# Recognizing a helical surface on a Halomonas tetratricopeptide repeat protein

A lone histidine stands out from the first helix of the target, a tetratricopeptide repeat protein from Halomonas. It belongs to a mostly helical site where leucine, valine and isoleucine mix with polar and charged side chains. The binder is a helical minibinder of 89 residues.

Target sequence: MEKDLVIRAHAAFNEGDYIAAKKLYQKAAKLYGETLFSVNVVLCDKYLQVASGKEKSTINSLIESAEVKKLHEQMRDMQRQLREKDANINERFKELAILTRILEEKDNTVSA

Starting binder sequence: SVEEEIEELAKEFLETQKKIAKIMEKEDVDEEELKEIVELHDEQLELLDEIAEKLKEIDSGVLPDLYEEMIEVMEPVWAFIEFIKEELQ

Modelled complex:
Amino acid sequence: MEKDLVIRAHAAFNEGDYIAAKKLYQKAAKLYGETLFSVNVVLCDKYLQVASGKEKSTINSLIESAEVKKLHEQMRDMQRQLREKDANINERFKELAILTRILEEKDNTVSA
Amino acid sequence: SVEEEIEELAKEFLETQKKIAKIMEKEDVDEEELKEIVELHDEQLELLDEIAEKLKEIDSGVLPDLYEEMIEVMEPVWAFIEFIKEELQ
């Protein structure tokens, strides 16, 4: 199986480009078997219905819940990463401020 | 023959895929149909395990991580069905 096409389809799906993902899954289905990716195509269509605001079915409600849960987990991970990066940045700014004061004091001492 | 058994298991896997797609296409899928999707998904995992065992019998050179390769291929669909399974518990 040529995995490049399938990898691209998954990437498009995970990025929320369900139109592109559907087209890629349909190409994969023609190359590797119409039935193998049939559920992927249906799922793309359901995600497009949710994106368009047509949400009066059980499957669409589950899709919304799954996306909200995924977004919450991603936000928690990003917030943790941002707090770690902020701490590192602040520590480096403190180090630079100390070095700047030392260099300024040396310049003032030499001038005096 | 073992090859014929593998072909029959693969046909069953694909027929199960058709059943899942047909249910998911419906405008309104109720809780009983969601449970059926989860059951069909569990059947597919069992079929994949059986196929992997039979491929080992014929020394086909198939890697022992067939299950992980199949998860990679099916990723968004099986991740969604596993989410359904958790929500129904």
């Amino acid at each position: 199986m040529e995995k490049d096409l399938v990898i691209r389809a998954h990437a498009a799906f995970n990025e929320g480009d369900y139109i592109a993902a559907k087209k890629l899954y349909q190409k994969a289905a023609k190359l590797y078997g119409e039935t193998l990716f049939s559920v992927n195509v249906v799922l793309c269509d359901k995600y497009l219905q949710v994106a368009s605001g047509k949400e009066k079915s059980t499957i669409n409600s589950l899709i919304e819940s799954a996306e909200v849960k995924k977004l919450h987990e991603q936000m928690r991970d990003m917030q943790r990463q941002l707090r770690e990066k902020d701490a590192n940045i602040n520590e480096r700014f403190k180090e630079l401020a100390i070095l700047t004061r030392i260099l300024e004091e040396k310049d003032n001492t030499v001038s005096a | 023959s073992v090859e014929e058994e593998i072909e029959e298991l693969a046909k069953e896997f694909l027929e199960t895929q058709k059943k899942i797609a047909k249910i998911m296409e419906k405008e309104d899928v109720d809780e009983e149909e969601l449970k059926e999707i989860v059951e069909l998904h569990d059947e597919q995992l069992e079929l994949l395990d059986e196929i992997a065992e039979k491929l080992k019998e014929i020394d086909s050179g198939v890697l022992p991580d067939l299950y992980e390769e199949m998860i990679e291929v099916m990723e968004p669909v099986w991740a969604f069905i596993e989410f359904i399974k958790e929500e129904l518990q």

All structures and binding effects described here are computed, not measured in a laboratory. Each variant is made from, and compared with, the best design so far, called the incumbent.

## 1. E25Q+E86Q

The change is E25Q+E86Q, and the binder's predicted hold on the target is about as tight as before. Binder residue 25 rests on target Val42 as either glutamate or glutamine. Neutralizing binder Glu86 removes its salt bridge to target Lys69, which suggests that this charge pair contributes little. The starting design remains the incumbent.

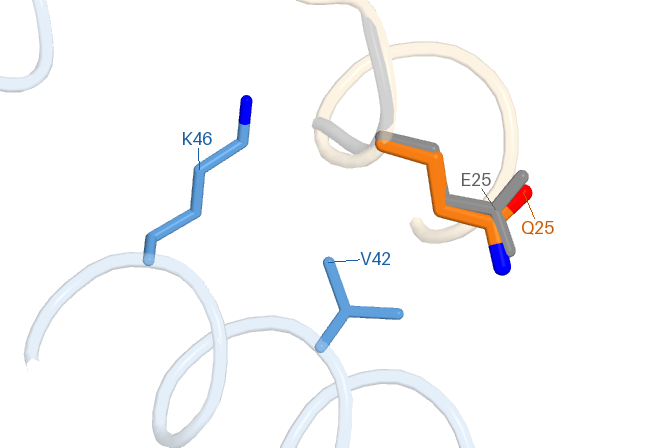
E25Q near target Val42 and Lys46, with the old binder laid onto the new pose; the old side chain is gray, the new one orange and target residues blue. Dashes in these pictures mark polar contacts in a single prediction; only those that persist from model to model count as bonds in the text.

## 2. K26E+F83D

Within the binder, K26E+F83D decreases predicted affinity. The ring of binder Phe83 lies against target Leu62, Ser65, Ala66 and Lys69, whereas the short, charged aspartate only grazes Leu62 and Ala66. Binder residue 26 also loses its backbone hydrogen bond to target Lys46. The missing ring is a plausible cause, although the two mutations cannot be separated. Neither is kept.

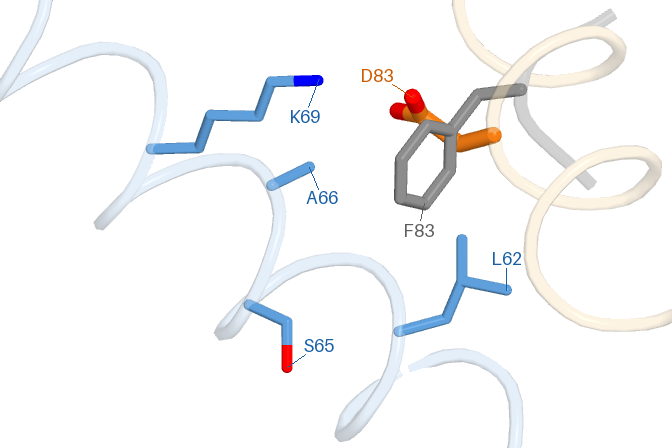
F83D beside target Leu62, Ser65, Ala66 and Lys69.

## 3. K18E+P76H

The predicted consequence of K18E+P76H is greatly weakened binding. In the incumbent, binder Lys18 touches target Thr35, and binder Pro76 nestles against the rings of target His10 and Phe13. The variant cannot be placed reliably on the target, so its contacts are unknown. Histidine may be too bulky or polar for a site that suits compact proline, but the charge reversal could also contribute. The incumbent stands.

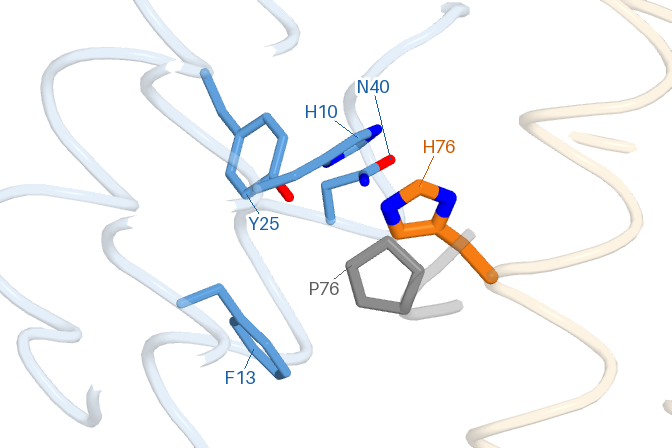
P76H laid onto the earlier design's pose, with target His10, Phe13, Tyr25 and Asn40.

## 4. K26G+E75D

With K26G+E75D, the modelled hold on the target becomes tighter. Binder Glu75 has no lasting partner, but aspartate, one methylene shorter, lies against target His10 and hydrogen-bonds to target Asn40. Binder Phe13 and Leu14 also gain contact with target Leu36. Since binder Gly26 gives up the backbone hydrogen bond to target Lys46, the well-placed carboxylate seems the likelier source of the gain, though it is not tested alone. Both mutations pass into the new incumbent.

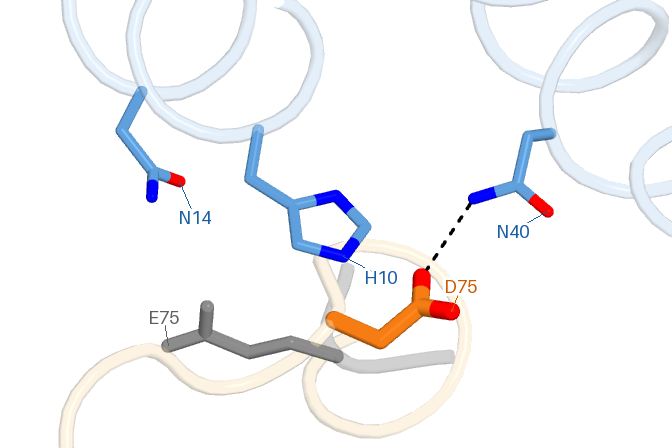
E75D with target His10, Asn14 and Asn40.

## 5. F13Q+F80R

Introducing F13Q+F80R sharply decreases the binder's computed affinity. Binder Phe13 ordinarily covers target Leu36, while binder Phe80 sits among target Leu43, Ile59, Leu62 and Ile63. No dependable bound arrangement emerges for the variant. Burying arginine's charge among those aliphatic side chains would probably be costly, and glutamine removes another nonpolar surface. Both mutations are discarded.

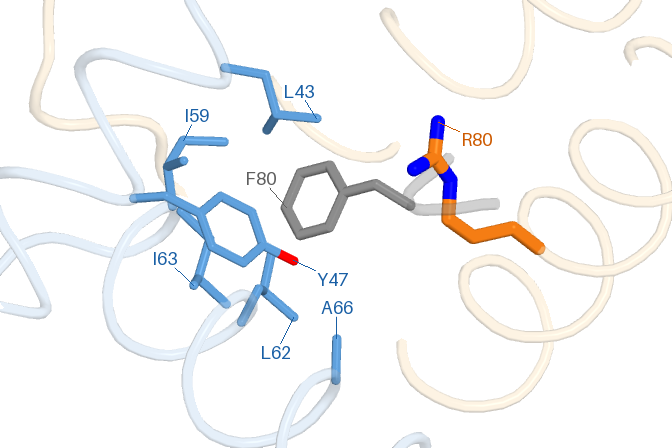
F80R laid onto the earlier pose, among target Leu43, Tyr47, Ile59, Leu62, Ile63 and Ala66.

## 6. A21G+D75Q

The expected consequence of A21G+D75Q is weakened binding. Binder Ala21 fits against target Ser38 and Val39; glycine, which lacks the methyl group and favors helices less, only brushes Val39 and Val42. Binder Gln75 loses the hydrogen bond to target Asn40 and scarcely meets His10. Glutamine and glutamate both fail to engage here, so aspartate's shorter reach may be what fits. The incumbent is retained.

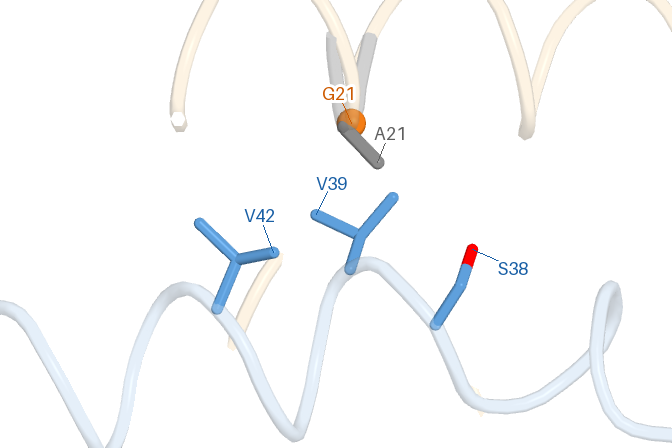
A21G opposite target Ser38, Val39 and Val42.

## 7. F13Y+F80Q

The change is F13Y+F80Q, and the predicted hold is far looser. The variant has no trustworthy placement from which to read new contacts. Tyrosine preserves a ring at binder position 13, which faces target Leu36, so suspicion falls mainly on position 80. Glutamine, like arginine, would bring a polar group into the target's hydrophobic cluster around Leu43 and Ile59. This remains an inference, since both variants also alter Phe13. Neither mutation is adopted.

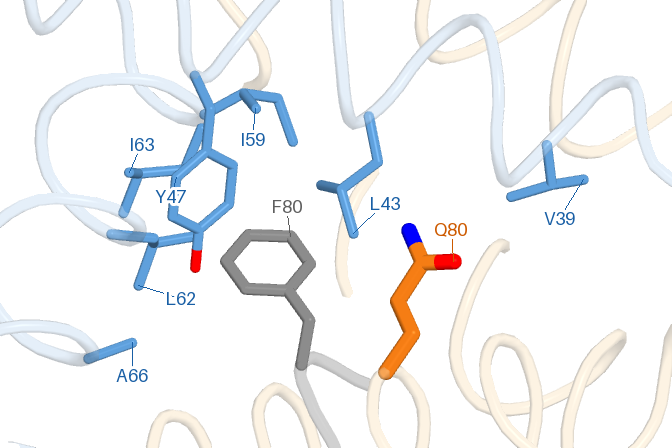
F80Q laid onto the earlier pose, with target Val39, Leu43, Tyr47, Ile59, Leu62, Ile63 and Ala66.

## 8. E69K+F83A

Within the binder, E69K+F83A lowers predicted affinity. Binder residue 69 trades contact with target Lys3 for a salt bridge to Asp4 and packing against Val6 and Tyr32. Binder Ala83, however, hardly reaches target Leu62 and Ala66, and neighboring binder Ile84 loses its contact with Leu62. Binder Asp75 also slips off target His10. The lost packing apparently outweighs any benefit from the new charge pair, and the incumbent stays.

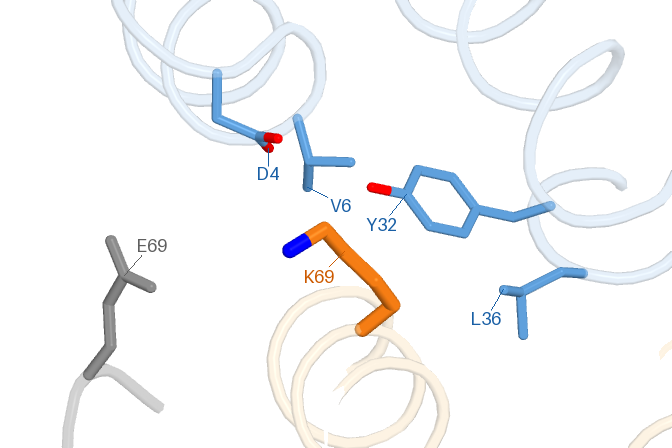
E69K near target Asp4, Val6, Tyr32 and Leu36, with the old binder laid onto the new pose.

## 9. V29W+I84S

V29W+I84S results in weakened binding in the prediction. Binder Val29, in a loop, touches target Ile59 and makes a backbone hydrogen bond to Thr58. Tryptophan lies against target Lys46 instead, while serine abandons the contact of binder Ile84 with target Leu62. The binder shifts, separating its Leu34 from target Leu62 and its Phe80 from target Ile59. Excess bulk in the loop, lost hydrophobic support or both may be responsible. The variant is set aside.

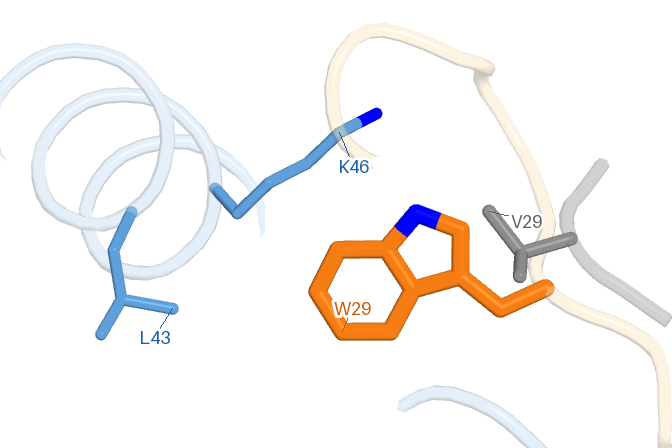
V29W near target Leu43 and Lys46, with the old binder laid onto the new pose.

## 10. V29A+V77A

With V29A+V77A, the computed hold becomes tighter. Binder Ala29 keeps the backbone hydrogen bond to target Thr58 but leaves Ile59, which binder Met24 now contacts. Binder Ala77 only skims target Val39 and Asn40, where valine packs more fully. Farther away, binder Leu66 meets target Tyr32, and binder Glu69 approaches the like-charged target Asp4. The local contacts do not explain the gain; smaller side chains may let the helices settle differently. This variant becomes the incumbent.

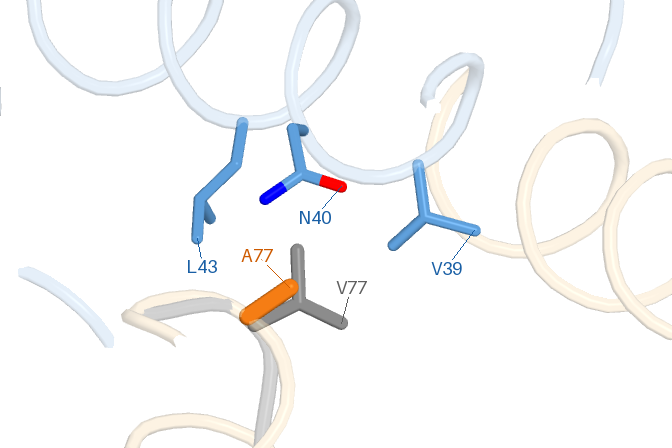
V77A facing target Val39, Asn40 and Leu43.

## 11. M24L+A79P

Introducing M24L+A79P greatly decreases predicted affinity. Leucine at binder position 24 retains methionine's contacts with target Leu43 and Ile59 but loses Val39. Binder Phe13 and Leu66 also part from target Leu36 and Tyr32, respectively. Binder residue 79 has no persistent target contact in either form. Proline, however, lacks the backbone NH that a helix uses, and it may distort the turn carrying binder Phe80. The incumbent is unchanged.

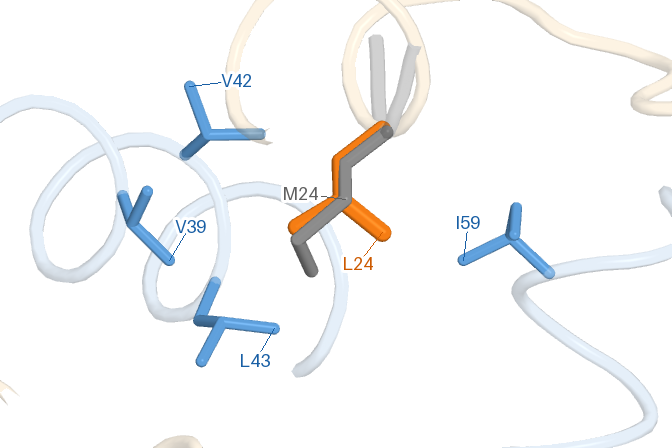
M24L among target Val39, Val42, Leu43 and Ile59.

## 12. E25K+E69K

The modelled consequence of E25K+E69K is weakened binding. In this incumbent, binder Glu69 hydrogen-bonds to the backbone of target Leu5, Val6 and Ile7. The first turn of a helix exposes NH groups that a carboxylate can cap, which probably compensates for the nearby negative charge of target Asp4. Lysine cannot accept those bonds and finds no stable contact. Binder Lys25 keeps a backbone hydrogen bond to target Lys46 but leaves Val42, so it may share the cost. Neither mutation is kept.

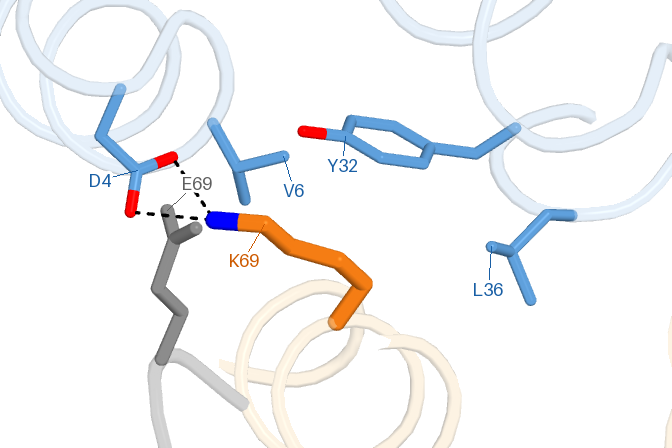
E69K with target Asp4, Val6, Tyr32 and Leu36, the old binder overlaid on the new pose.

## 13. D28E+E87Q

The change is D28E+E87Q, and the predicted hold is neither appreciably tighter nor looser. Binder residue 28 only grazes the target around Thr58, before and after, and binder residue 87 does the same at target Leu62. These peripheral positions appear to tolerate conservative mutations. The incumbent continues without them.

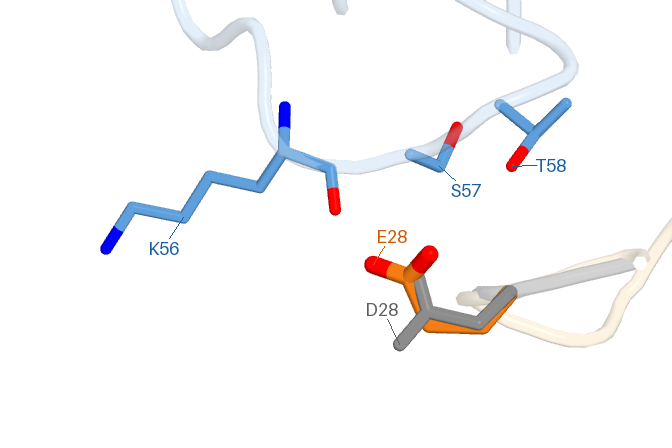
D28E beside target Lys56, Ser57 and Thr58.

## 14. L14F+I20V

Within the binder, L14F+I20V decreases expected affinity. Binder Phe14 reaches target Thr35 as well as Leu36, and binder Val20 still touches target Val39. Although the binder gains contacts at target His10 and Phe37, its Phe13, Met24 and Leu66 lose target Leu36, Ile59 and Tyr32, respectively. The contacts give no clear explanation, but redistributing bulk along the binder's first helix may disturb the wider fit. The variant is dropped.

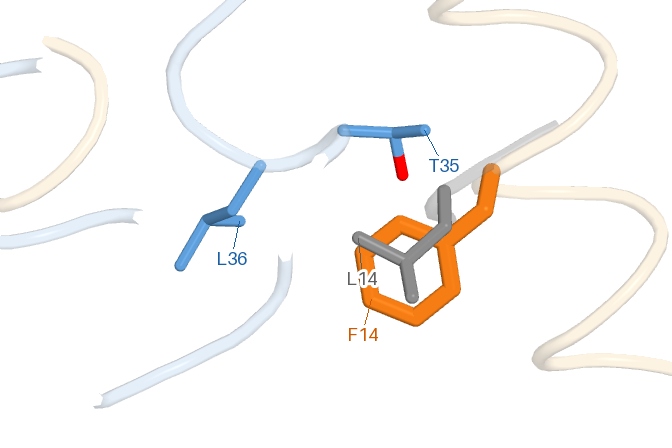
L14F next to target Thr35 and Leu36.

## 15. E27D+F83A

The predicted consequence of E27D+F83A is much weaker binding. Binder residue 27 exchanges a like-charge encounter with target Glu55 for a salt bridge to Lys46. Binder Ala83, meanwhile, leaves the phenylalanine's site and touches target Val68. The whole binder shifts, losing the packing of its Phe13, Met24 and Leu66 on target Leu36, Ile59 and Tyr32. The ring seems to help seat the binder in a way that a new salt bridge cannot replace. The incumbent stands.

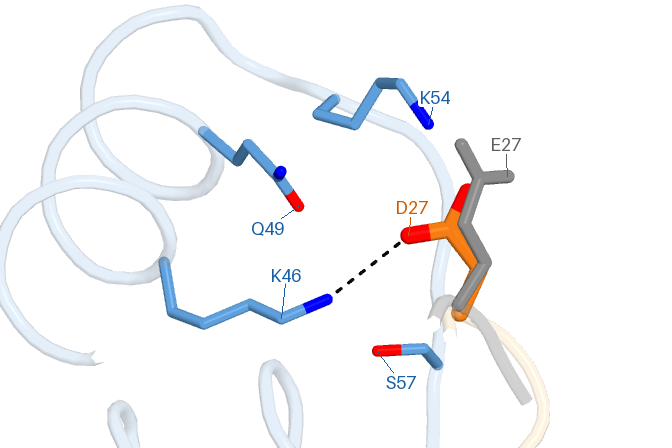
E27D near target Lys46, Gln49, Lys54 and Ser57, with the old binder laid onto the new pose.

## 16. E69K+F83A

When E69K+F83A is made in the present incumbent, the computed hold is far looser. Binder Lys69 touches target Val6 and Tyr32 but forfeits glutamate's backbone hydrogen bonds and forms no salt bridge to Asp4. Binder Ala83 makes only glancing contact with target Leu62, Ser65, Ala66 and Lys69. The penalty is larger than in variant 8, possibly because Glu69 now has a helix cap to lose. Neither mutation is carried forward.

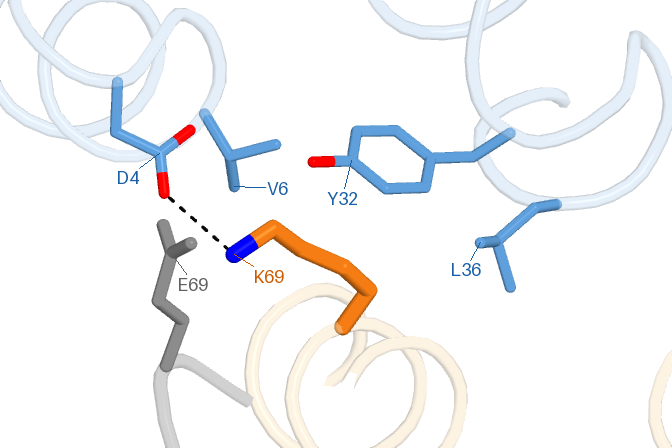
E69K beside target Asp4, Val6, Tyr32 and Leu36, the old binder superimposed on the new pose.

## What the target wants from a binder

The best design is variant 10, which carries K26G+V29A+E75D+V77A. It is predicted to bind far better than the starting design, and its interface is modelled with confidence.

Final binder sequence: SVEEEIEELAKEFLETQKKIAKIMEGEDADEEELKEIVELHDEQLELLDEIAEKLKEIDSGVLPDLYEEMIEVMDPAWAFIEFIKEELQ

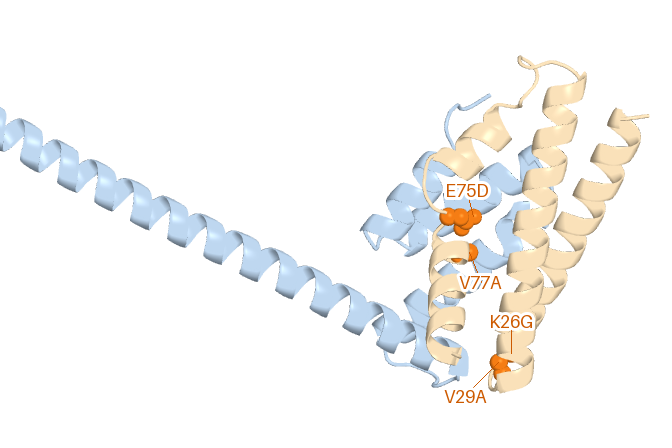
The whole final complex, with the target pale blue, the binder pale orange and side chains that differ from the start as orange spheres.

The predictions favor large nonpolar side chains on the binder's fourth helix: Phe80 among target Leu43, Ile59, Leu62 and Ile63, and Phe83 across target Leu62, Ser65, Ala66 and Lys69. On the binder's first helix, they favor keeping Phe13, Leu14, Ile20, Ala21 and Met24 as a hydrophobic face along the target from Leu36 to Leu43. Compact residues are preferred nearby, with binder Pro76 against target His10 and Phe13, and alanine at binder positions 29 and 77.

Among polar contacts, the predictions favor precisely placed carboxylates. Binder Asp75 meets target His10 and Asn40, and binder Glu69 caps the target's first helix. Salt bridges appear to matter less.

The predictions disfavor polar residues at binder position 80, loss of the ring at 83, lysine at 69, added bulk at 29 or 76, and new glycine or proline within the contacting helices. Because every variant pairs two mutations, each of these single-position preferences remains an inference.